Side-chain substitutions in an antibody Fv directed at a bacterial DUF4242 domain-containing protein

The target is a bacterial DUF4242 domain-containing protein, represented by the sequence: MKKHFICTHTYMSDEIKDKFFEDTKNLTDKELFDGMKTEKAELLQHWMGTEDFFYCHWYAEDEDAIFSALEQMGMNDVMVTLPTETQRYVSYDTLTGQPMVNPADLTK

The starting antibody Fv, numbered sequentially along each chain, is: VH: QVQLQESGPGLVKPSQTLSLTCSFSGFSLATDLYLAGWIRQPSGKGLEWLAHISLRDRKRYNPSLKSRLTISKDTSKNQVSLKITSVTAADTAVYFCARQKIPGPALDSWGQGTLVTVSS VL: DIQMTQSTSSLSASVGDRVTITCRASQSIDGKLNWYQQKPGKAVKLLIYWASTLQSGVPSRFSGSGSGTDYTLTISSLQQEDFATYFCQQYFGAPPTFGQGTKLEIK

Co-folded model of the target and the binder:
Amino acid sequence: MKKHFICTHTYMSDEIKDKFFEDTKNLTDKELFDGMKTEKAELLQHWMGTEDFFYCHWYAEDEDAIFSALEQMGMNDVMVTLPTETQRYVSYDTLTGQPMVNPADLTK
Amino acid sequence: QVQLQESGPGLVKPSQTLSLTCSFSGFSLATDLYLAGWIRQPSGKGLEWLAHISLRDRKRYNPSLKSRLTISKDTSKNQVSLKITSVTAADTAVYFCARQKIPGPALDSWGQGTLVTVSS
Amino acid sequence: DIQMTQSTSSLSASVGDRVTITCRASQSIDGKLNWYQQKPGKAVKLLIYWASTLQSGVPSRFSGSGSGTDYTLTISSLQQEDFATYFCQQYFGAPPTFGQGTKLEIK
């Protein structure tokens, strides 16, 4: 059963970051997202600012599935990844007016 | 121009260690964003992935062969090597090196292959 | 491991023919499939990646299609230089695995 993770991805160095951006300047978002999808993991969302790190939302069986998908694409040489599992998602456009539930109670 | 060239012993006796080297030109194992790896093909059979090594020396092996395989690289010589221990006749094959562009799993450049025969 | 099956091991055709080579995965692989061409004594050549994307420098007579478990490589008008062995490769699951190949021969 797949779970939701927020991953922090940090580029290994400015040199690797710059080379990766140059090498992938014509790579489309669809190609990158589709490429990250495996049997056990898929990339759903991405947030990047101007720093040397960024965040992704992964839907995966476990942390090892995320690292395996990154490894198959060679991305573990470009960045270090810190996965954090999450169970509660709340968006402004889906508010219910109900009290927010403790994540421990969502898992039973 | 990107070129990959395998070098191997040709003939190896059973129970010995098979050593292969791939020399790269036209790109750098030290700085370019590629993985390098090995694939083999027994005579008249399909291709079998063996191992990859990355820019930062991360190693992946075929699980069925993992205990006998060692991949390494020498960035000063721009070379990748593979060792297979305790060889048998089943290890007789053409051995290819190849590279994988980051990001992506496609093997976009291959060597011509080198035949290794395991025979008494 | 995900098994890749090329049910036809050998296929005979003439120059000018339309040729279709098939590949079936043991489970859905979501288009994560490459096609390669192999000639004896030559470096293996990447033709198609991501099921349908043509590699740079590959003639447009080659095309790839498919979804789920079933994939095809099509050569729209066979040329003399296209007689070779063709392999599919999945990368949806680890380890990457190859089909056993389809040898395309002159009829």
């Amino acid at each position: 059963m797949k779970k939701h993770f927020i991953c922090t991805h940090t580029y290994m160095s400015d040199e690797i970051k710059d080379k990766f951006f140059e090498d992938t300047k014509n790579l489309t978002d669809k190609e990158l997202f589709d490429g990250m999808k495996t049997e056990k993991a898929e990339l759903l969302q991405h947030w990047m600012g101007t720093e040397d790190f960024f965040y992704c939302h992964w839907y995966a069986e476990d942390e090892d599935a995320i690292f395996s998908a990154l490894e198959q694409m060679g991305m573990n040489d470009v960045m270090v990844t810190l996965p954090t599992e999450t169970q509660r998602y709340v968006s402004y456009d889906t508010l219910t007016g109900q009290p927010m539930v403790n994540p421990a109670d969502l898992t039973k | 121009q990107v070129q990959l060239q395998e070098s191997g012993p040709g003939l190896v006796k059973p129970s010995q260690t098979l050593s292969l080297t791939c020399s790269f030109s036209g790109f750098s194992l030290a700085t370019d964003l590629y993985l390098a790896g090995w694939i083999r093909q027994p005579s008249g059979k399909g291709l079998e992935w063996l191992a990859h090594i990355s820019l930062r020396d991360r190693k992946r092996y075929n699980p069925s062969l993992k205990s006998r395989l060692t991949i390494s690289k020498d960035t000063s010589k721009n070379q990748v090597s593979l060792k297979i221990t305790s060889v048998t006749a089943a290890d007789t094959a053409v051995y290819f090196c190849a590279r994988q562009k980051i990001p992506g799993p496609a093997l976009d450049s291959w060597g011509q292959g080198t035949l290794v025969t395991v025979s008494s | 491991d995900i098994q890749m099956t090329q049910s036809t091991s050998s296929l005979s055709a003439s120059v000018g023919d339309r040729v279709t080579i098939t590949c079936r995965a043991s489970q859905s692989i979501d288009g994560k499939l490459n096609w390669y061409q192999q000639k004896p004594g030559k470096a293996v050549k990447l033709l198609i990646y991501w099921a349908s994307t043509l590699q740079s420098g590959v003639p447009s007579r080659f095309s790839g299609s498919g979804s789920g478990t079933d994939y095809t490589l099509t050569i729209s008008s066979l040329q003399q230089e296209d007689f070779a062995t063709y392999f599919c490769q999945q990368y949806f699951g680890a380890p990457p695995t190859f089909g056993q190949g389809t040898k395309l021969e002159i009829k």

All complexes described here are computed models, and the binding outcomes are predicted from them rather than measured.

The first mutant, heavy-chain p.Leu35Asn in CDR-H1, comes out level in the prediction with the starting design, which remains the reference, meaning the best design so far and the parent of the next mutant. Leucine only grazes target Gly74, and asparagine likewise just brushes Gly74 and Asp77. So marginal a contact probably makes little demand on polarity.

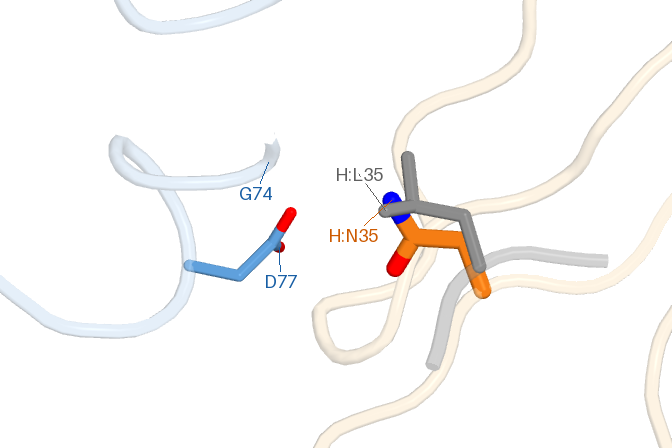
Heavy-chain p.Leu35Asn beside target Gly74 and Asp77, with the old side chain in gray, the new one in orange and target residues in blue. Each close-up shows one of several predicted models, with close polar atoms joined by dashes; the text goes by what most predictions agree on, which may be fewer bonds.

Heavy-chain p.Ser54Arg, in CDR-H2, is expected to reduce affinity and is set aside. Serine hydrogen-bonds to target Asp77. Arginine might seem a natural partner for that carboxylate, but the model cannot place it reliably. One inference is that the site suits a short hydroxyl group and has no room for a long side chain, whatever its charge.

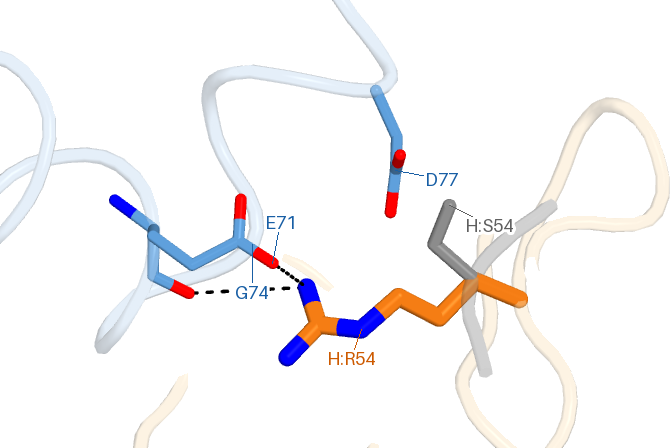
Heavy-chain p.Ser54Arg with target Glu71, Gly74 and Asp77.

In CDR-H3, heavy-chain p.Pro103Phe comes out ahead in the prediction and becomes the reference. Proline rests against target Phe20, Thr24, Leu27 and Leu32. Phenylalanine gives up Thr24 but extends to Gly35, Met36, Met73 and Met75, and its backbone takes over the hydrogen bond that heavy-chain Gly104 made with the Met73 backbone. The ring plausibly fills more of this hydrophobic, methionine-rich patch.

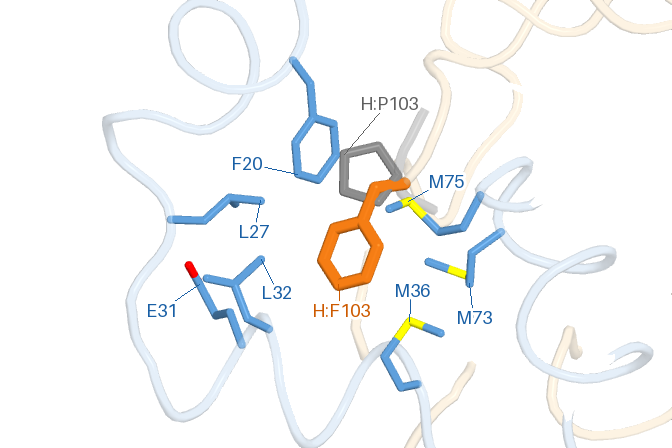
Heavy-chain p.Pro103Phe among target Phe20, Leu27, Leu32, Met36, Met73 and Met75.

The double mutant heavy-chain p.Leu33Val/light-chain p.Phe92Met is far inferior by the score, and neither swap is kept. In the reference, Leu33 of CDR-H1 lies against target Lys19 and Phe20, while Phe92 of CDR-L3 covers target Thr38 and Glu39. Neither replacement has a dependable modelled position. Shortening one side chain and removing the ring from the other may loosen separate patches, but their shares of the loss cannot be told apart.

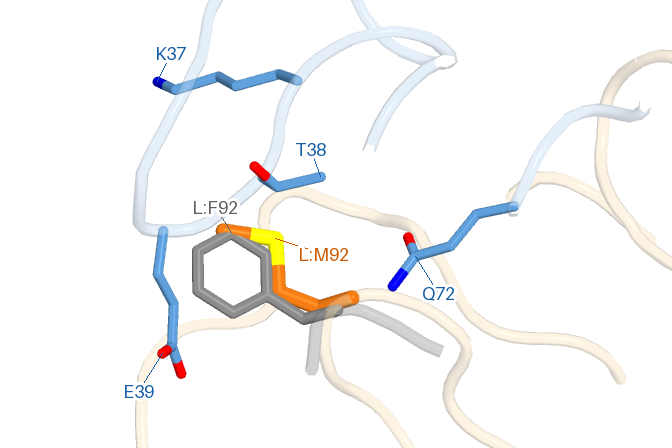
Light-chain p.Phe92Met with target Lys37, Thr38, Glu39 and Gln72.

Heavy-chain p.Pro105Met, in CDR-H3, falls far behind in the prediction and is dropped. Proline makes only glancing contact with target Met73, and the placement of methionine is uncertain, so the contacts do not explain a loss of this size. An effect on the shape of the loop is possible.

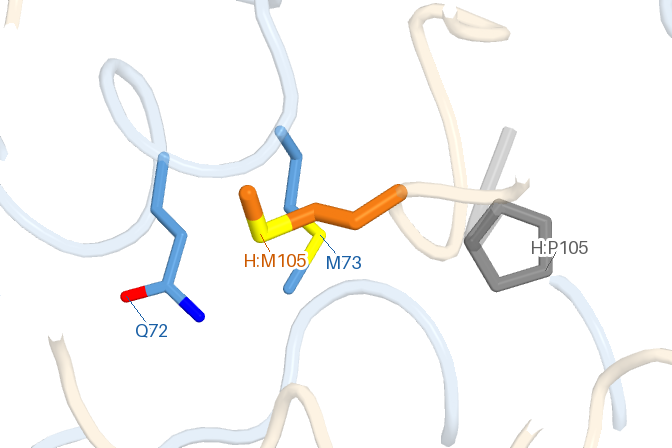
Heavy-chain p.Pro105Met near target Gln72 and Met73.

Light-chain p.Phe92Trp is expected to enhance affinity and is carried forward alongside heavy-chain Phe103. Tryptophan keeps the packing against target Thr38 and Glu39, adds Lys37, and forms a backbone hydrogen bond to Gln72. Nearby, light-chain Lys32 and Tyr91 settle against target Gly35 and Met73, respectively, although light-chain Asp30 loses its salt bridge to Lys37. The broader indole ring appears to cover this target loop more fully than a phenyl ring does.

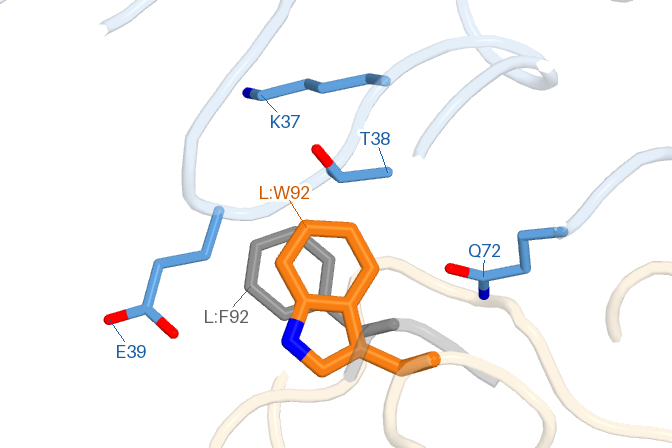
Light-chain p.Phe92Trp with target Lys37, Thr38, Glu39 and Gln72.

A large reduction in affinity is expected for heavy-chain p.Arg56Val/p.Ile102Tyr, so the reference stands. Arg56 in CDR-H2 contacts target Met12 and Asp77 and makes a backbone hydrogen bond to the latter. Valine retains only the packing against Asp77, and neighbouring heavy-chain Leu55 loses its own backbone bond to that residue. In CDR-H3, tyrosine keeps target Gly74 and trades Phe20 for Met75, Val78 and a hydrogen-bonded contact with Asp77. The loosened hold of CDR-H2 may outweigh these additions, though neither swap is tested alone.

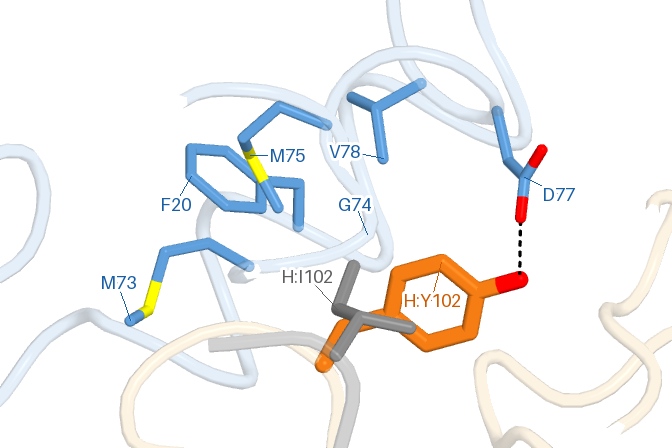
Heavy-chain p.Ile102Tyr among target Phe20, Gly74, Met75, Asp77 and Val78.

Heavy-chain p.Pro105Asn is inferior by the score and is not retained. In the current reference, proline sits against target Met73. Asparagine replaces that contact with a hydrogen bond to the Gln72 backbone, while heavy-chain Ile102 loses touch with target Phe20. The new bond may not repay the lost nonpolar packing and the cost of stripping water from an amide.

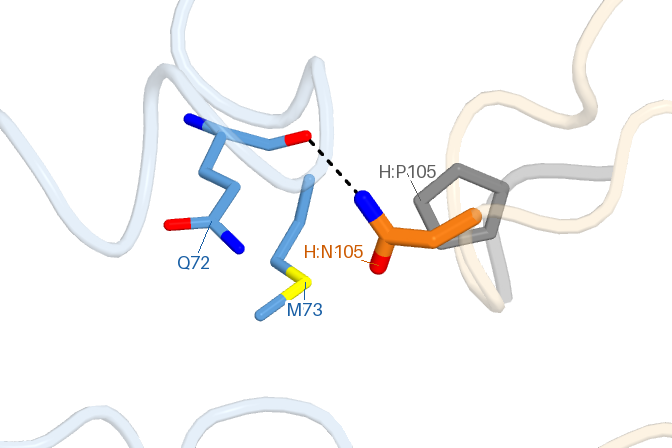
Heavy-chain p.Pro105Asn near target Gln72 and Met73.

At the adjacent CDR-H3 position, heavy-chain p.Gly104Ile is superior by the score and joins the reference. Glycine skims target Met73, and isoleucine has no consistent target contact, so direct interactions do not explain the gain. Among the surrounding changes, heavy-chain Ile102 shifts from target Phe20 to Met75 and Val78. Replacing flexible glycine with a β-branched residue may restrict the loop to a useful conformation.

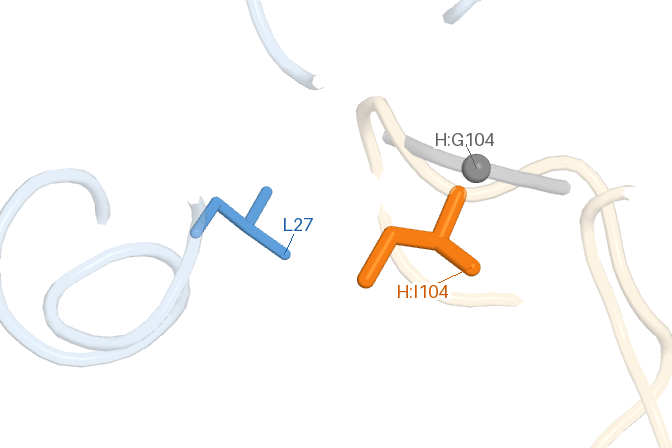
Heavy-chain p.Gly104Ile with target Leu27.

Light-chain p.Trp92Tyr comes out behind in the prediction, and tryptophan stays. Tyrosine hydrogen-bonds to the backbone of target Glu39 and, through its own backbone, to Gln72, but it lacks the indole's packing across Lys37, Thr38 and Glu39. Although this loop is polar, it seems to reward broad surface coverage more than added hydrogen bonding.

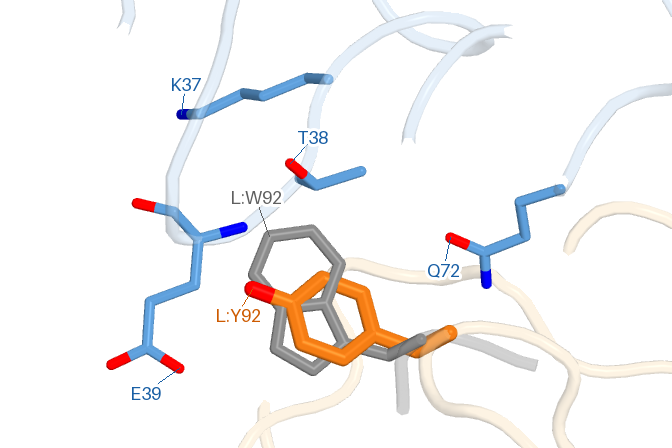
Light-chain p.Trp92Tyr with target Lys37, Thr38, Glu39 and Gln72.

With heavy-chain p.Pro105Leu, predicted affinity is essentially unchanged, and the reference keeps proline. Both residues lie against target Met73, so the proline ring is not indispensable here. Hydrophobicity alone cannot be the rule either, given the methionine result. Side-chain shape may matter, as may the background, which has since acquired heavy-chain Ile104 and light-chain Trp92.

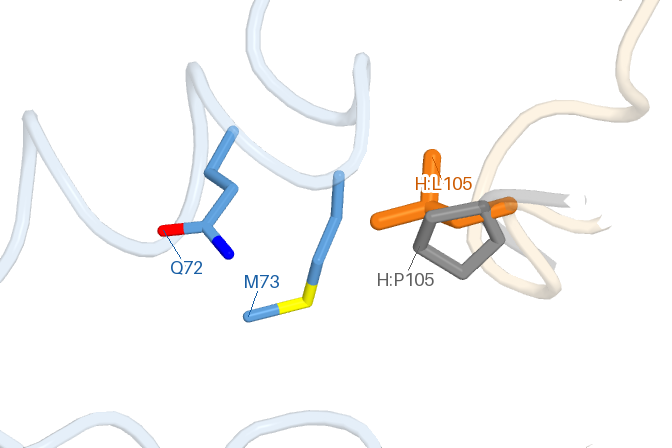
Heavy-chain p.Pro105Leu near target Gln72 and Met73.

Light-chain p.Gly93Ser, in CDR-L3, roughly ties with the reference by the score and is not adopted. Glycine makes no persistent contact with the target, and serine only just reaches Gln72. The added hydroxyl apparently finds little to engage or obstruct.

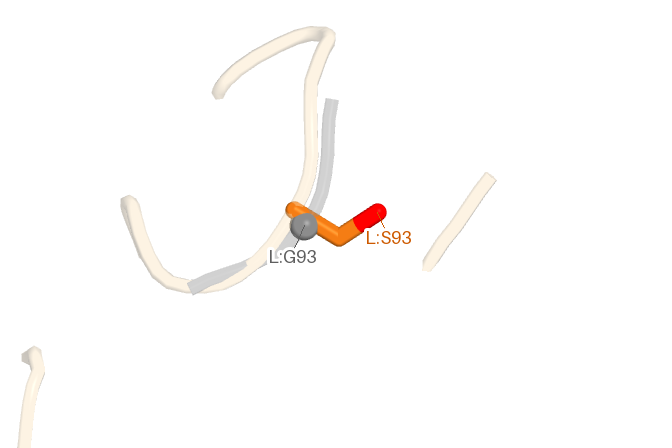
Light-chain p.Gly93Ser, with no target residue close enough to be drawn.

Heavy-chain p.Ile102Phe comes out about even in the prediction, leaving isoleucine in place. Phenylalanine preserves the contacts with target Gly74, Met75 and Val78 and adds Phe20. However, heavy-chain Phe103 loses its own contact with Phe20, which suggests that the neighbouring rings redistribute the available hydrophobic surface with little net gain.

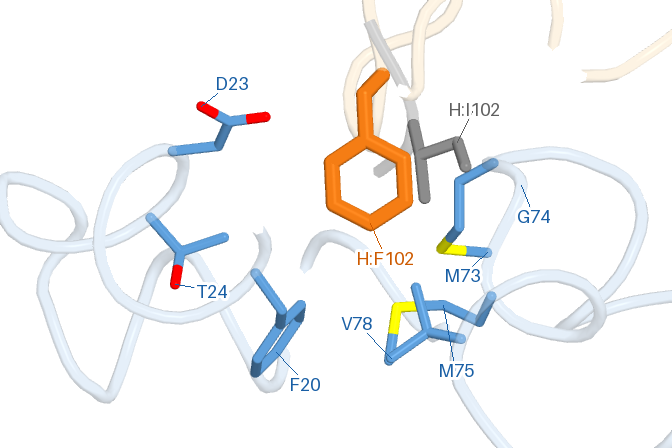
Heavy-chain p.Ile102Phe among target Phe20, Gly74, Met75 and Val78.

In CDR-L1, light-chain p.Asp30Glu is expected to leave affinity much as it is, and the reference is unchanged. Either acid forms a salt bridge with target Lys37. Glutamate loses the accompanying packing, while light-chain Lys32 gains hydrogen bonds to the target backbone at Gly35 and Lys37. The charge pairing seems to tolerate an extra methylene group.

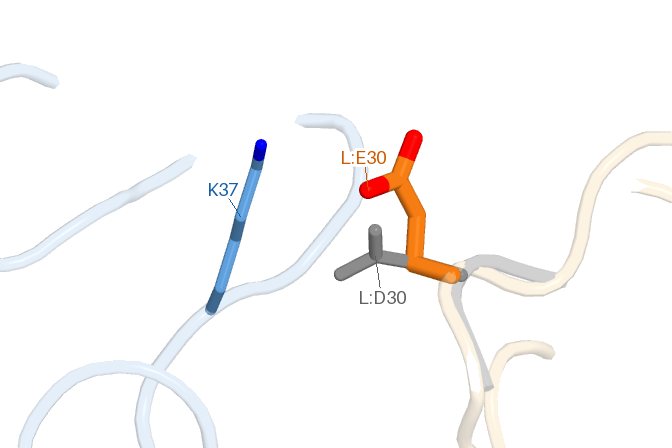
Light-chain p.Asp30Glu with target Lys37.

The combination heavy-chain p.Phe103Pro/light-chain p.Tyr91Val comes out ahead in the prediction, and both swaps enter the reference. The restored proline keeps target Phe20 and Leu27 and lies against Thr24 and Met73, giving up Leu32, Gly35, Met36, Met75 and the backbone bond to Met73. Valine in CDR-L3 maintains the backbone hydrogen bond to target Gln72, an interaction that needs no aromatic ring. Heavy-chain Ile104 now reaches target Leu27, and heavy-chain Ser54 and Leu55 gain packing against Asp77 and Ile16, respectively. Since phenylalanine outperforms proline in the earlier background, the preference at position 103 may depend on its surroundings, or valine may compensate for a loss there. The paired result credits neither swap individually.

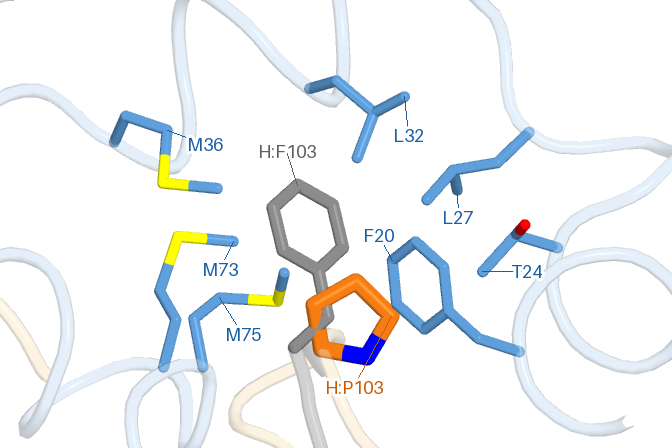
Heavy-chain p.Phe103Pro among target Phe20, Thr24, Leu27, Leu32, Met36, Met73 and Met75.

Heavy-chain p.Asp57Tyr/p.Arg58His, in CDR-H2, is expected to reduce affinity and is discarded. Asp57 lies at the fringe of target Asp77, and tyrosine finds no stable partner. Arg58 forms a salt bridge with target Glu71 and runs along Asn76 and Asp77, whereas the shorter, mostly neutral histidine scarcely reaches Glu71 and Asn76. Loss of the salt bridge is a plausible cause, though the tyrosine may also contribute.

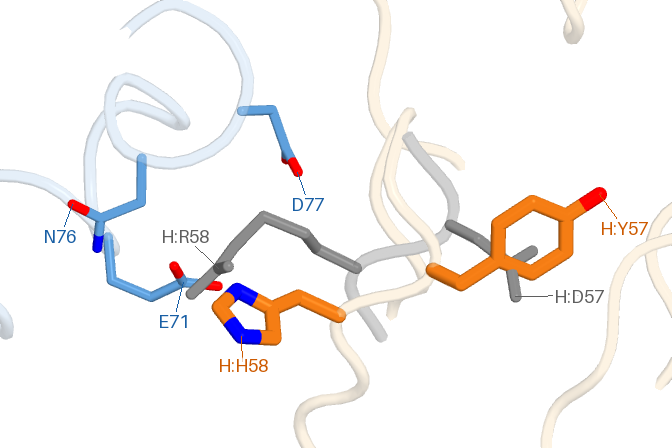
Heavy-chain p.Asp57Tyr/p.Arg58His with target Glu71, Asn76 and Asp77.

By the score, light-chain p.Lys32Tyr in CDR-L1 is greatly inferior, so lysine is retained. Both residues hydrogen-bond to the backbone of target Asp34, and tyrosine exchanges packing against Gly35 for Asp34 and Lys37. These local differences hardly account for the drop. Farther away, heavy-chain Pro103 trades target Thr24 and Met73 for Met75, hinting that the ring alters how the Fv sits. Removing a positive charge near target Glu31 and Asp34 could also matter.

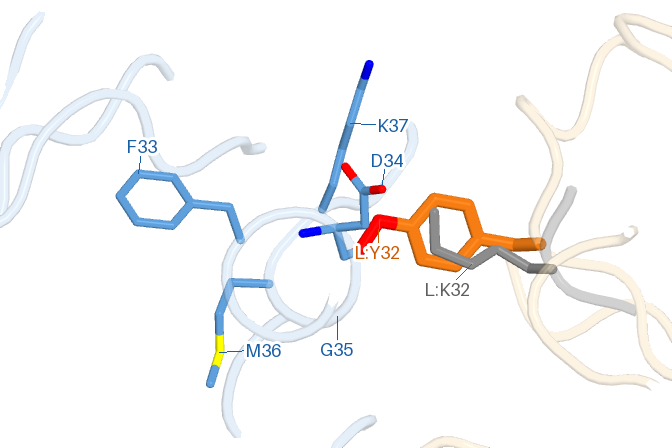
Light-chain p.Lys32Tyr beside the target segment from Phe33 to Lys37.

Heavy-chain p.Ile102His/light-chain p.Asp30Trp comes out far behind in the prediction and is not kept. Histidine preserves the contact with target Gly74 and adds Phe20 and a hydrogen bond to the Met73 backbone. Tryptophan, like aspartate in this reference, has only slight contact with target Lys37. Elsewhere, heavy-chain Leu33 and Leu55 both leave target Ile16, and heavy-chain Ser54 loses its packing against Asp77. A polar ring in hydrophobic surroundings or the removal of an acid near Lys37 could be responsible, but the contacts do not settle the matter.

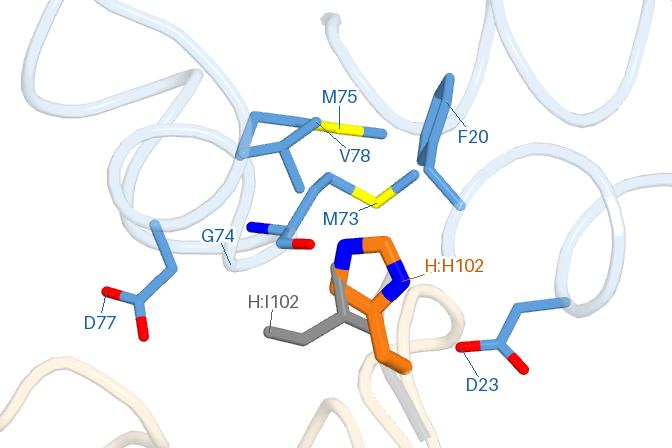
Heavy-chain p.Ile102His among target Phe20, Met73, Gly74, Met75 and Val78.

The best design of the series differs from the start by heavy-chain p.Gly104Ile and light-chain p.Tyr91Val/p.Phe92Trp, with heavy-chain position 103 back at proline. It comes out far ahead of the starting design in the prediction, and its interface is modelled with moderate confidence. Its sequence is: VH: QVQLQESGPGLVKPSQTLSLTCSFSGFSLATDLYLAGWIRQPSGKGLEWLAHISLRDRKRYNPSLKSRLTISKDTSKNQVSLKITSVTAADTAVYFCARQKIPIPALDSWGQGTLVTVSS VL: DIQMTQSTSSLSASVGDRVTITCRASQSIDGKLNWYQQKPGKAVKLLIYWASTLQSGVPSRFSGSGSGTDYTLTISSLQQEDFATYFCQQVWGAPPTFGQGTKLEIK

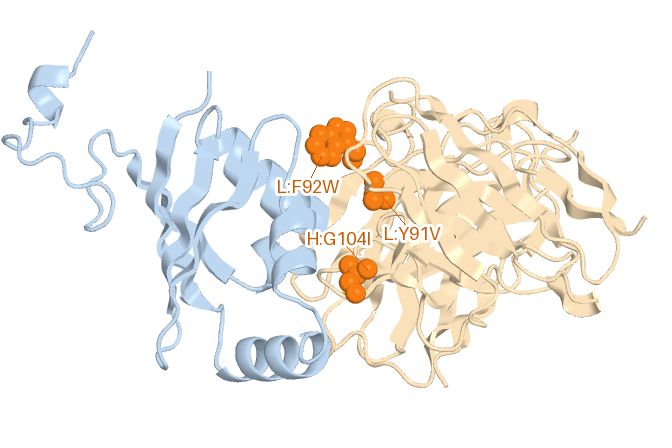
The whole final complex, with the target in pale blue, the binder in pale orange and the side chains that differ from the start as orange spheres.

Taken together, the predictions favor a binder that meets target Glu71, Asn76 and Asp77 with a polar CDR-H2: a small hydrogen-bonding residue at heavy-chain position 54 and arginines at 56 and 58, although the evidence for each arginine comes from a double mutant. Heavy-chain Asp32 and Lys101 supply complementary charges to target Lys19 and Asp23, and heavy-chain Leu33 covers target Ile16, Lys19 and Phe20. Against the hydrophobic surface around target Phe20, Leu27 and Met73, the favored CDR-H3 residues are nonpolar, with isoleucine or phenylalanine at 102, proline or phenylalanine at 103 according to the accompanying swaps, isoleucine in preference to glycine at 104, and proline or leucine at 105.

On the light chain, the predictions favor tryptophan at 92 across target Lys37 to Glu39, lysine at 32 beside target Asp34, and a backbone hydrogen bond to target Gln72 from position 91, where valine suffices. Either acid serves at 30. The single swaps they disfavor are arginine at heavy-chain 54, methionine or asparagine at heavy-chain 105, and tyrosine at light-chain 32 or 92. More generally, they argue against giving up established packing on this target in exchange for a new hydrogen bond.